Changing an antibody Fv against a Lactobacillus IS110-like protein

The binder covers a largely helical surface of a Lactobacillus transposase IS110-like N-terminal domain-containing protein. Two helical stretches and their neighboring loops present a mix of hydrophobic, polar and charged side chains. All structures and binding outcomes here are computed, and none has been measured.

Target sequence: MKQNIIFGIDVSSKSSTVCVVIDRIKQGETFKITNDSFGYQDLLDRLNQYLITPLVVFEATGVYSLSLQAFFRRLSYQVFKA

Starting Fv: VH: EVQLQESGPSLVKPSQTLSLTCSVTGDSMTRILWSWIRKFPGNKLEYMGYISGETMSYYHPSLKSRISITRDTSKNQYYLQLNSVTTEDTATYYCASYSGKVWGAGTTVTVSS VL: DIVLTQSPATLSVTPGDSVSLSCRASQSVRKHLHWYQQKSHESPRLLIKYASELLSGIPSRFSGSGSGTDFTLSINSVETEDFGMYFCQQWNPDSNTFGGGTKLEIK

In silico complex, binder last:
Amino acid sequence: MKQNIIFGIDVSSKSSTVCVVIDRIKQGETFKITNDSFGYQDLLDRLNQYLITPLVVFEATGVYSLSLQAFFRRLSYQVFKA
Amino acid sequence: EVQLQESGPSLVKPSQTLSLTCSVTGDSMTRILWSWIRKFPGNKLEYMGYISGETMSYYHPSLKSRISITRDTSKNQYYLQLNSVTTEDTATYYCASYSGKVWGAGTTVTVSS
Amino acid sequence: DIVLTQSPATLSVTPGDSVSLSCRASQSVRKHLHWYQQKSHESPRLLIKYASELLSGIPSRFSGSGSGTDFTLSINSVETEDFGMYFCQQWNPDSNTFGGGTKLEIK
């Protein structure tokens, strides 16, 4: 049976807050990543823990999500804006 | 369990294209990032690049004009192509998972006339 | 590009000695620094990820420390199977480089 894995990302100017939800149940505490290559590597490590590709949904105001969107586009990883 | 195996020619002439295959067993290629690394004579390692998902690839800046990493998920294989090789491309070539946890045995390629 | 400088280039020791290997980054990599061992005729083996996280199956005599630009791999009481090359590596989606290596050899 496939799990429904969702990464909800709230993008701010310097960092983003990530919440992981599996089958509508929040997994652990939220965590922050920096909005840079090192923070995105931390995010990628978390995404790669799962056998099923997680759904990524993000919220952002203005231009703060551009680097996050570019990161996922380079990986050909489909993401959705809330 | 994931296993990686490199294959391809052991000798390539200068100016030709070096083509290597990495065969992946024990996992699906669609989820995991896969990379190529080489070790030169003198024990120097160089990260060449990775492929993620269907289309995205990262390449070492010095190789960007000459390198291509592609994959075929139906065969569970990914590939390295390095164009216009010189003797300086003589090395042992490894395929590895992006995380560095799983490596192939390596294949030595000599570029010589 | 991020340059990793390993020192010393060669370290000659007797089994039972304790040693430290240095890796210095040209700019901060925070904790994104990893250590490999490579013995003759073998593929590299990941020992430590994220500066200090020892991988499963790696002997506890290996440890890592550091953050930012200065990192250390320590081997407490070197055993004969520990001789070989040691590499540091940093990676993120935009940059992936290895250090020049330290050869650990028997005195």
């Amino acid at each position: 049976m496939k799990q429904n894995i969702i990464f909800g990302i709230d993008v701010s100017s310097k960092s983003s807050t990530v919440c992981v939800v599996i089958d509508r149940i929040k997994q652990g505490e939220t965590f922050k990543i920096t909005n840079d290559s090192f923070g995105y590597q931390d995010l990628l490590d978390r995404l790669n823990q799962y056998l099923i590709t997680p759904l990524v949904v993000f919220e952002a105001t203005g231009v703060y999500s551009l680097s996050l969107q570019a990161f996922f586009r380079r990986l050909s990883y489909q993401v959705f804006k809330a | 369990e994931v296993q990686l195996q490199e294959s391809g020619p052991s000798l390539v002439k200068p100016s030709q294209t070096l083509s290597l295959t990495c065969s992946v067993t024990g996992d699906s290629m669609t989820r995991i990032l896969w990379s190529w690394i080489r070790k030169f004579p003198g024990n120097k390692l160089e990260y060449m690049g990775y492929i993620s998902g269907e289309t995205m690839s990262y390449y070492h800046p010095s190789l960007k004009s000459r390198i291509s990493i592609t994959r075929d998920t139906s065969k569970n294989q990914y590939y390295l192509q390095l164009n216009s090789v010189t003797t300086e491309d003589t090395a042992t070539y490894y395929c590895a998972s992006y995380s560095g946890k799983v490596w192939g045995a390596g294949t030595t390629v000599t570029v010589s006339s | 590009d991020i340059v990793l400088t390993q020192s010393p280039a060669t370290l000659s020791v007797t089994p039972g000695d304790s040693v430290s290997l240095s890796c210095r980054a040209s700019q901060s990599v925070r904790k994104h620094l990893h250590w490999y061992q490579q013995k003759s005729h073998e593929s590299p083996r990941l020992l430590i990820k994220y500066a200090s996280e020892l991988l499963s199956g790696i002997p506890s005599r290996f440890s890592g420390s550091g953050s930012g630009t200065d990192f250390t791999l320590s081997i407490n009481s070197v055993e004969t199977e520990d001789f070989g090359m040691y590499f540091c590596q940093q990676w993120n989606p935009d940059s992936n480089t290895f250090g020049g290596g330290t050869k650990l050899e028997i005195k």

Binder residues are marked HC (heavy chain) or LC (light chain), and unmarked residues belong to the target. Numbering is sequential along each chain and follows no antibody scheme. Initially, the LC loops meet Phe38, Gln41, Asp42, Asp45 and Arg74, while the HC loops reach Gln41, Leu44, Asn48, Leu75 and Ser76. Each variant is compared with its parent, the best design so far.

1. Relative to the parent, HC Arg31Ile, HC Met56Ile and LC Asp94Glu together are predicted to disfavor complex formation. In the parent, HC Arg31 in CDR-H1 hydrogen bonds to the backbone of target Asn48 and Tyr50, which an isoleucine side chain cannot do. LC Asp94 in CDR-L3 pairs with Arg74, and HC Met56 has no steady contact. The variant cannot be placed reliably, so blaming the lost hydrogen bonds is only an inference. The parent stays.

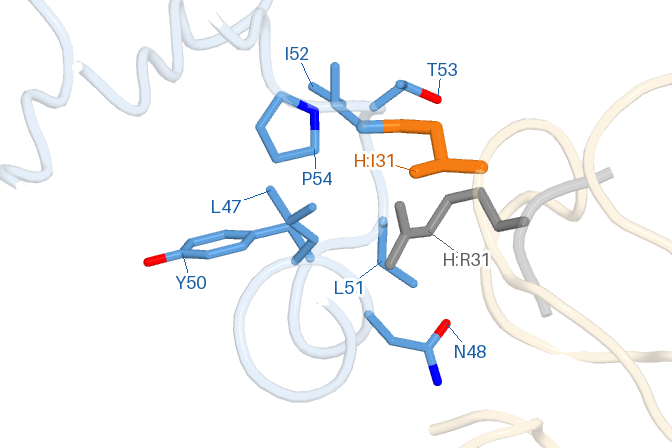
HC Arg31Ile near target Asn48 and Tyr50, with the old side chain gray, the new one orange and target residues blue. Only one of the repeated predictions is pictured each time, with dashes for its possible hydrogen bonds; a bond that most other predictions lack is treated as absent in the text.

2. Think of LC Ser28Thr, Arg30Leu and Asp94Gly as a large predicted downgrade to binding. LC Ser28 only grazes Phe38, but its CDR-L1 neighbor LC Arg30 lies against that ring and hydrogen bonds to Thr34. Leucine cannot supply that bond, and glycine cannot replace the salt bridge from LC Asp94 to Arg74. Removing both polar links may explain why no dependable pose emerges. The changes are dropped.

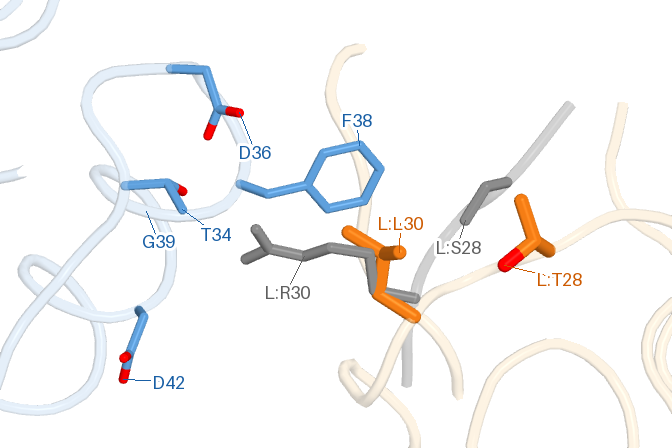
LC Arg30Leu and Ser28Thr near target Thr34, Asp36 and Phe38.

3. Here's what HC Arg31Val, HC Ser52Leu and LC Arg30Val do to this binder: they sharply lower predicted affinity. Both arginines lose their hydrogen-bonding groups, as does HC Ser52 in CDR-H2, which bonds to the Leu75 backbone in the parent. With no trustworthy pose, the causes cannot be separated, but these polar contacts plausibly help position the Fv. The parent is kept.

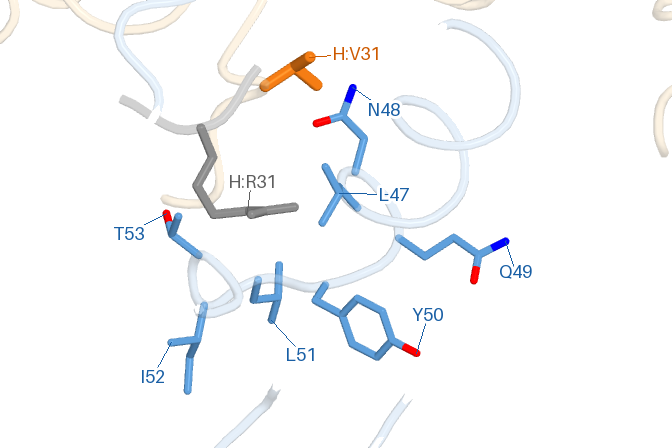
HC Arg31Val near target Asn48 and Tyr50, with the variant laid onto the parent's pose.

4. Against the target, the variant with HC Ile32Leu, Leu33Met and Ser57Ala is predicted to perform better than the parent. HC Leu32 reaches Tyr77, where isoleucine had no steady contact. HC Met33 keeps the packing against Leu44, and HC Ala57 brushes Arg74 and Leu75. Meanwhile, Asp45 trades its hydrogen bond with LC Tyr50 for a salt bridge with LC Lys49. Better hydrophobic fit is a likely reason, though no single change can be credited. All three are carried forward.

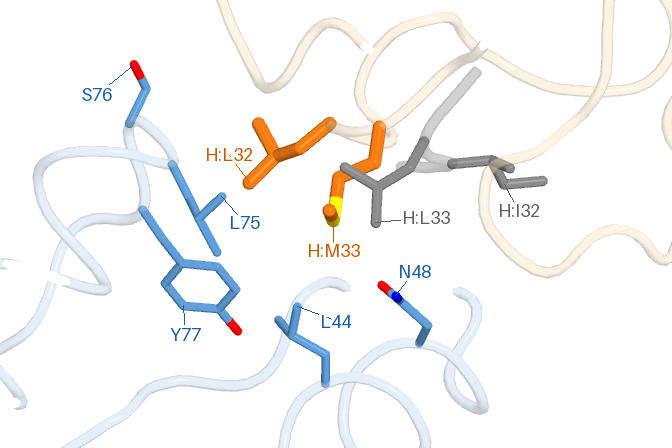
HC Leu33Met and Ile32Leu near target Leu44 and Tyr77.

5. With HC Leu32Ile, HC Tyr98Phe and LC Asp94Glu, predicted affinity probably sinks below the parent's. HC Ile32 meets Asn48 instead of Tyr77. In CDR-H3, HC Phe98 packs against Leu44 and Asn48 but lacks the tyrosine hydroxyl, and its contact with Gln41 disappears. LC Glu94 keeps the Arg74 salt bridge but loses aspartate's hydrogen bond to Ser37. These conservative changes each give up a specific contact, and none is kept.

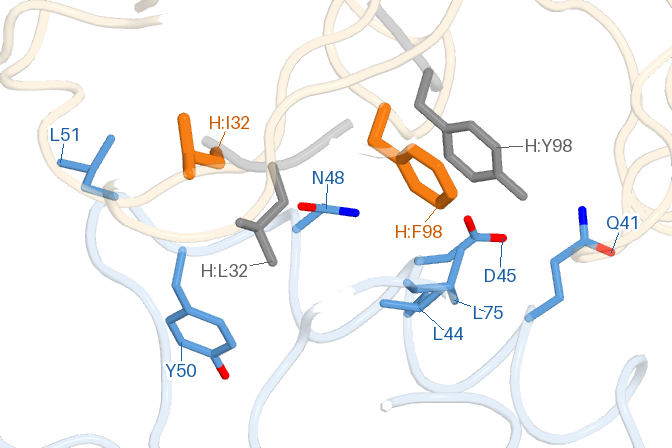
HC Tyr98Phe and Leu32Ile near target Gln41, Leu44 and Asn48.

6. Relative to the parent, HC Met29Arg, HC Lys101Asp and LC Trp91Arg seem to leave predicted complex formation about the same. Neither HC position makes steady contact, before or after. LC Arg91 exchanges tryptophan's packing against Gln41 for a salt bridge to Asp45. However, LC Lys49 loses its own bridge to Asp45, and HC Thr55 loses its hydrogen bond to Ser76. Gains and losses may cancel, and the parent stays.

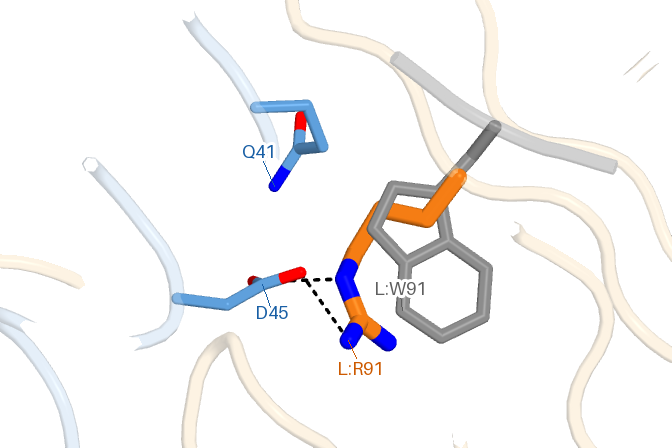
LC Trp91Arg near target Gln41 and Asp45.

7. Think of HC Met33Ser, LC Ser28Val and LC Asn92Arg as a steep downgrade in modelled binding. Serine is probably too small and polar to replace HC Met33 against Leu44, and arginine may crowd the spot where LC Asn92 meets Ser37. LC Ser28 has only a glancing contact with Phe38 to lose. No reliable pose is available to check these explanations, and the variant is set aside.

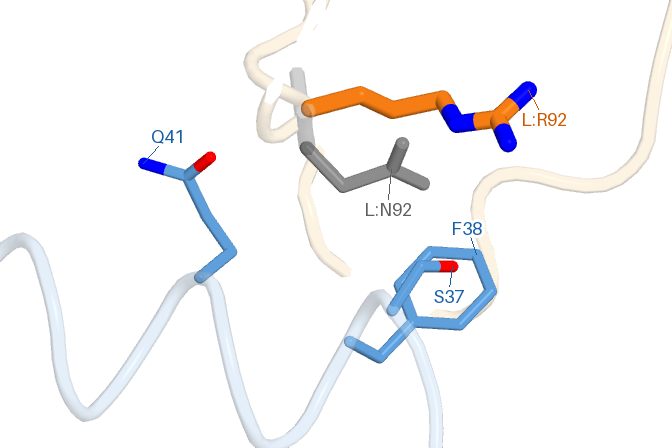
LC Asn92Arg near target Ser37, Phe38 and Gln41.

8. Here's what HC Met33Val, HC Ser52Val and LC Asp94Gln do: they lower predicted affinity. HC Val33 still touches Leu44 and adds a backbone hydrogen bond to Asn48. HC Val52 still touches Leu75 but cannot bond to its backbone as serine does. Neutral LC Gln94 only skims Ser37 and Arg74, giving up a hydrogen bond and a salt bridge with little in return. Those polar losses likely outweigh the gains, and the parent remains.

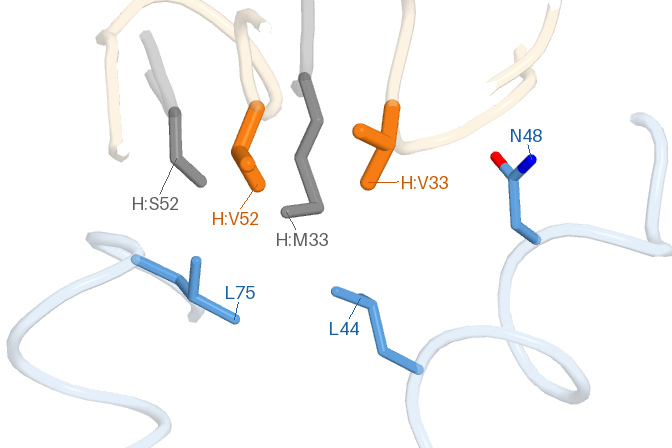
HC Met33Val and Ser52Val near target Leu44, Asn48 and Leu75.

9. Against the target, the variant with HC Leu32Ile, Tyr50Met and Ser52Phe is expected to perform worse than the parent. HC Met50 loses tyrosine's contact with Leu75, and HC Phe52 packs there without serine's hydrogen bond. The pose shifts: HC Ile32 meets Asn48, Leu51 and Ile52 instead of Tyr77, HC Thr55 loses its bond to Ser76, and HC Tyr98 leaves Gln41. The bulky phenylalanine may contribute to that displacement. Nothing is carried forward.

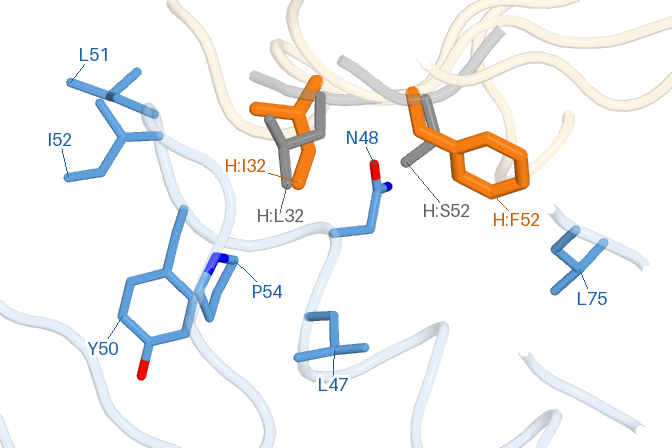
HC Leu32Ile and Ser52Phe near target Asn48, Leu51, Ile52 and Leu75, with the old binder laid onto the new pose.

10. With HC Glu54Asp, LC Trp91Arg and LC Asp94Tyr, modelled affinity probably rises above the parent's. LC Tyr94 gives up aspartate's polar bonds but packs against Ser37, Phe71 and Arg74, suggesting that a ring can more than replace the charge. LC Arg91 again takes over the Asp45 salt bridge from LC Lys49, while LC Tyr50 hydrogen bonds to Asp45 and LC Asn92 to Ser37. HC Asp54 loses a faint touch on Ser76. LC Trp91Arg also appeared in the neutral variant 6, which makes the tyrosine a plausible, unproven source of the gain. This becomes the parent.

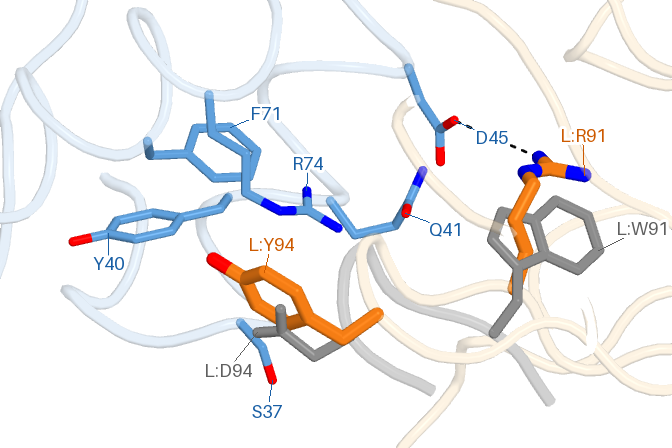
LC Asp94Tyr and Trp91Arg near target Ser37, Asp45, Phe71 and Arg74.

11. Relative to the parent, HC Ser99Thr is predicted to favor complex formation. Serine has no steady contact, whereas threonine lightly touches Asp45 and Asn48, and neighboring HC Tyr98 gains packing against Asn48. This lone change earns the credit, though its own contacts explain little. The added methyl group may help settle CDR-H3 against the helix. It is carried forward.

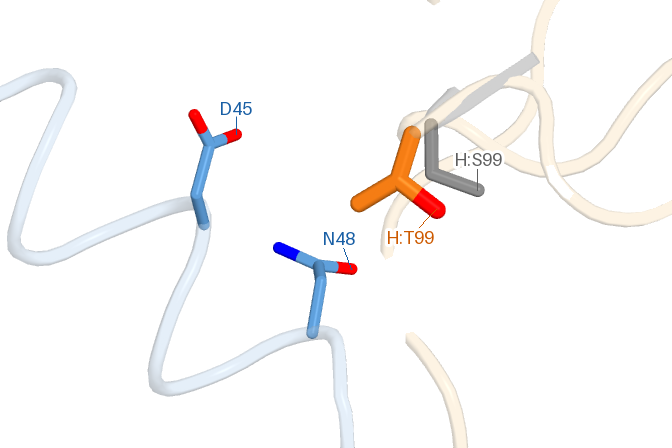
HC Ser99Thr near target Asp45 and Asn48.

12. Think of HC Leu32Thr, HC Thr99Ser and LC Tyr94Asp as a downgrade to predicted binding. HC Thr32 loses leucine's packing against Thr53 and Tyr77. HC Ser99 falls out of contact, and HC Tyr98 leaves Asn48. LC Asp94 restores the Arg74 salt bridge at the cost of the ring's broader packing. Three smaller side chains seem to leave the interface less well filled, and the parent is retained.

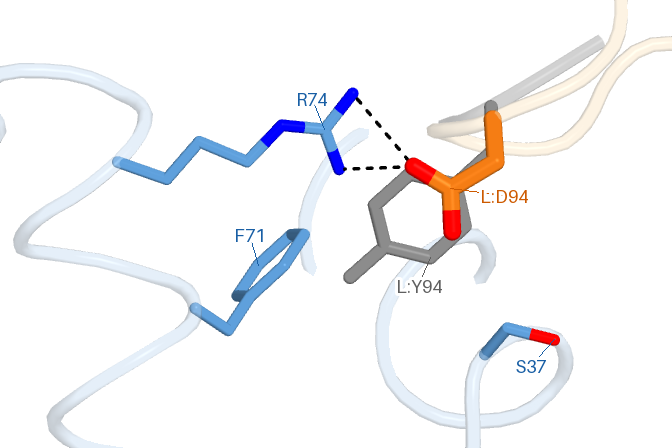
LC Tyr94Asp near target Ser37, Phe71 and Arg74.

13. Here's what HC Tyr98Phe, LC Arg30Lys and LC Pro93Ala do: they greatly lower computed affinity. HC Phe98 again lacks the hydrogen bond to Gln41. LC Lys30 preserves arginine's salt bridge to Asp36 and packing against Phe38. LC Ala93 gains backbone hydrogen bonds but loses proline's packing against Gln41 and Leu44, and may loosen CDR-L3. Elsewhere, HC Thr30, HC Arg31 and HC Ser52 each lose a hydrogen bond, so the disturbance appears widespread. The changes are dropped.

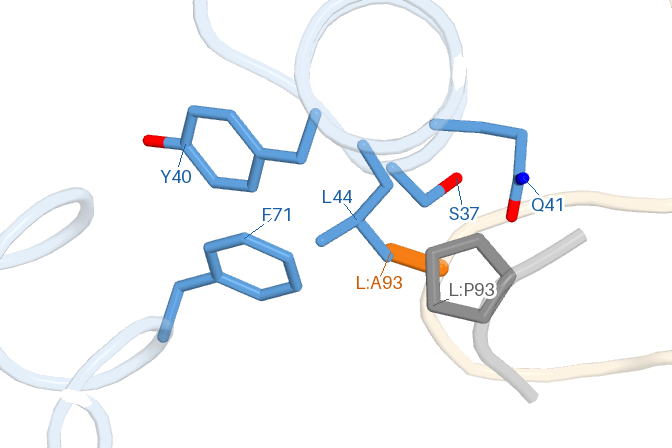
LC Pro93Ala near target Ser37, Gln41, Leu44 and Phe71.

14. Against the target, the HC Ala57Asp variant is predicted to perform worse than the parent. Where alanine only brushes Arg74 and Leu75, aspartate packs against both and makes a backbone hydrogen bond to Arg74, while HC Leu32 loses Thr53. The contacts do not readily explain the result. No salt bridge forms, so partly burying an unpaired charge may be the cost. Alanine stays.

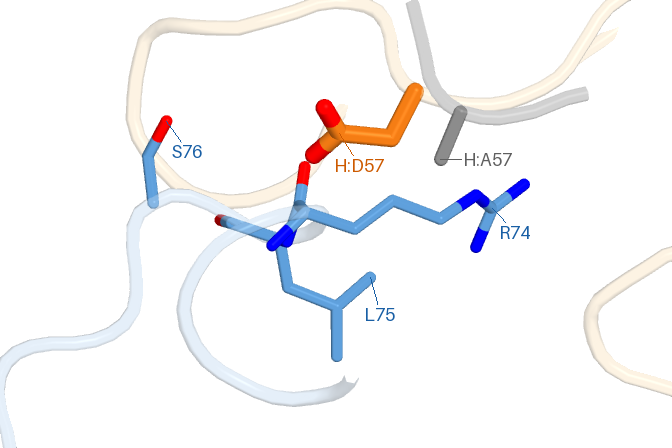
HC Ala57Asp near target Arg74, Leu75 and Ser76.

15. The HC Tyr98Arg variant's predicted affinity probably sinks far below the parent's. Arginine keeps a hydrogen bond to Gln41 but loses the ring's packing against Leu44 and Asn48. LC Asn92 also loses its bond to Ser37, and LC Tyr94 leaves Phe71. The hydrogen bond alone therefore seems insufficient. The phenylalanine variants suggest the ring alone is too, though both carried other changes. Tyrosine stays.

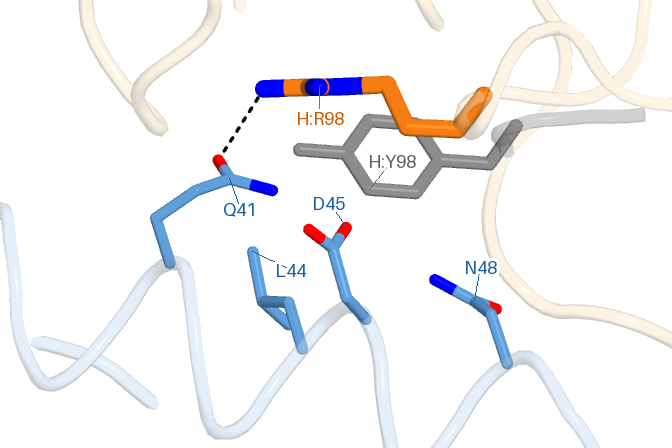
HC Tyr98Arg near target Gln41, Leu44, Asp45 and Asn48.

The best design is variant 11, carrying HC Ile32Leu, Leu33Met, Glu54Asp, Ser57Ala and Ser99Thr with LC Trp91Arg and Asp94Tyr. It is predicted to bind far better than the starting Fv, with moderate confidence in the modelled interface.

Final Fv: VH: EVQLQESGPSLVKPSQTLSLTCSVTGDSMTRLMWSWIRKFPGNKLEYMGYISGDTMAYYHPSLKSRISITRDTSKNQYYLQLNSVTTEDTATYYCASYTGKVWGAGTTVTVSS VL: DIVLTQSPATLSVTPGDSVSLSCRASQSVRKHLHWYQQKSHESPRLLIKYASELLSGIPSRFSGSGSGTDFTLSINSVETEDFGMYFCQQRNPYSNTFGGGTKLEIK

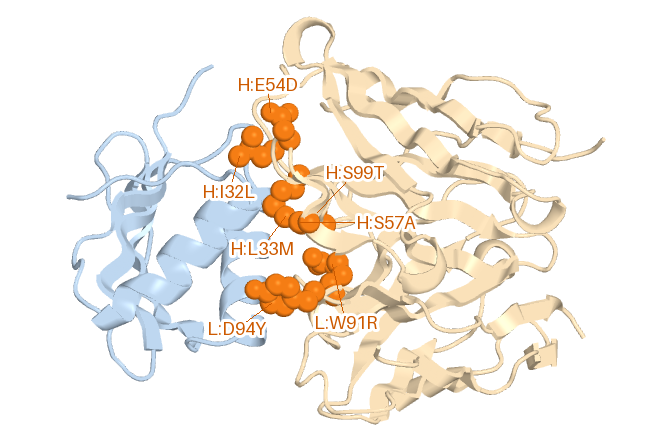
The final complex, with the target pale blue, the binder pale orange and side chains that differ from the start as orange spheres.

The predictions favor hydrophobic packing held in place by polar contacts. Single changes give the clearest evidence: tyrosine at HC 98 to span Gln41, Leu44 and Asn48, threonine over serine at HC 99, and alanine over aspartate at HC 57.

Grouped changes support the rest less directly. The predictions favor leucine at HC 32 against Thr53 and Tyr77, methionine at HC 33 against Leu44, and proline and tyrosine at LC 93 and 94 around Ser37 and Phe71. The acidic residues Asp36 and Asp45 suit arginines at LC 30 and 91, while LC His32 and LC Tyr50 hydrogen bond to Asp42. The target's exposed backbone suits HC Arg31 and the small hydroxyl of HC Ser52.

The predictions argue against replacing these polar anchors with hydrophobic side chains, shrinking the packing residues, or assuming that an acid placed near Arg74 will help.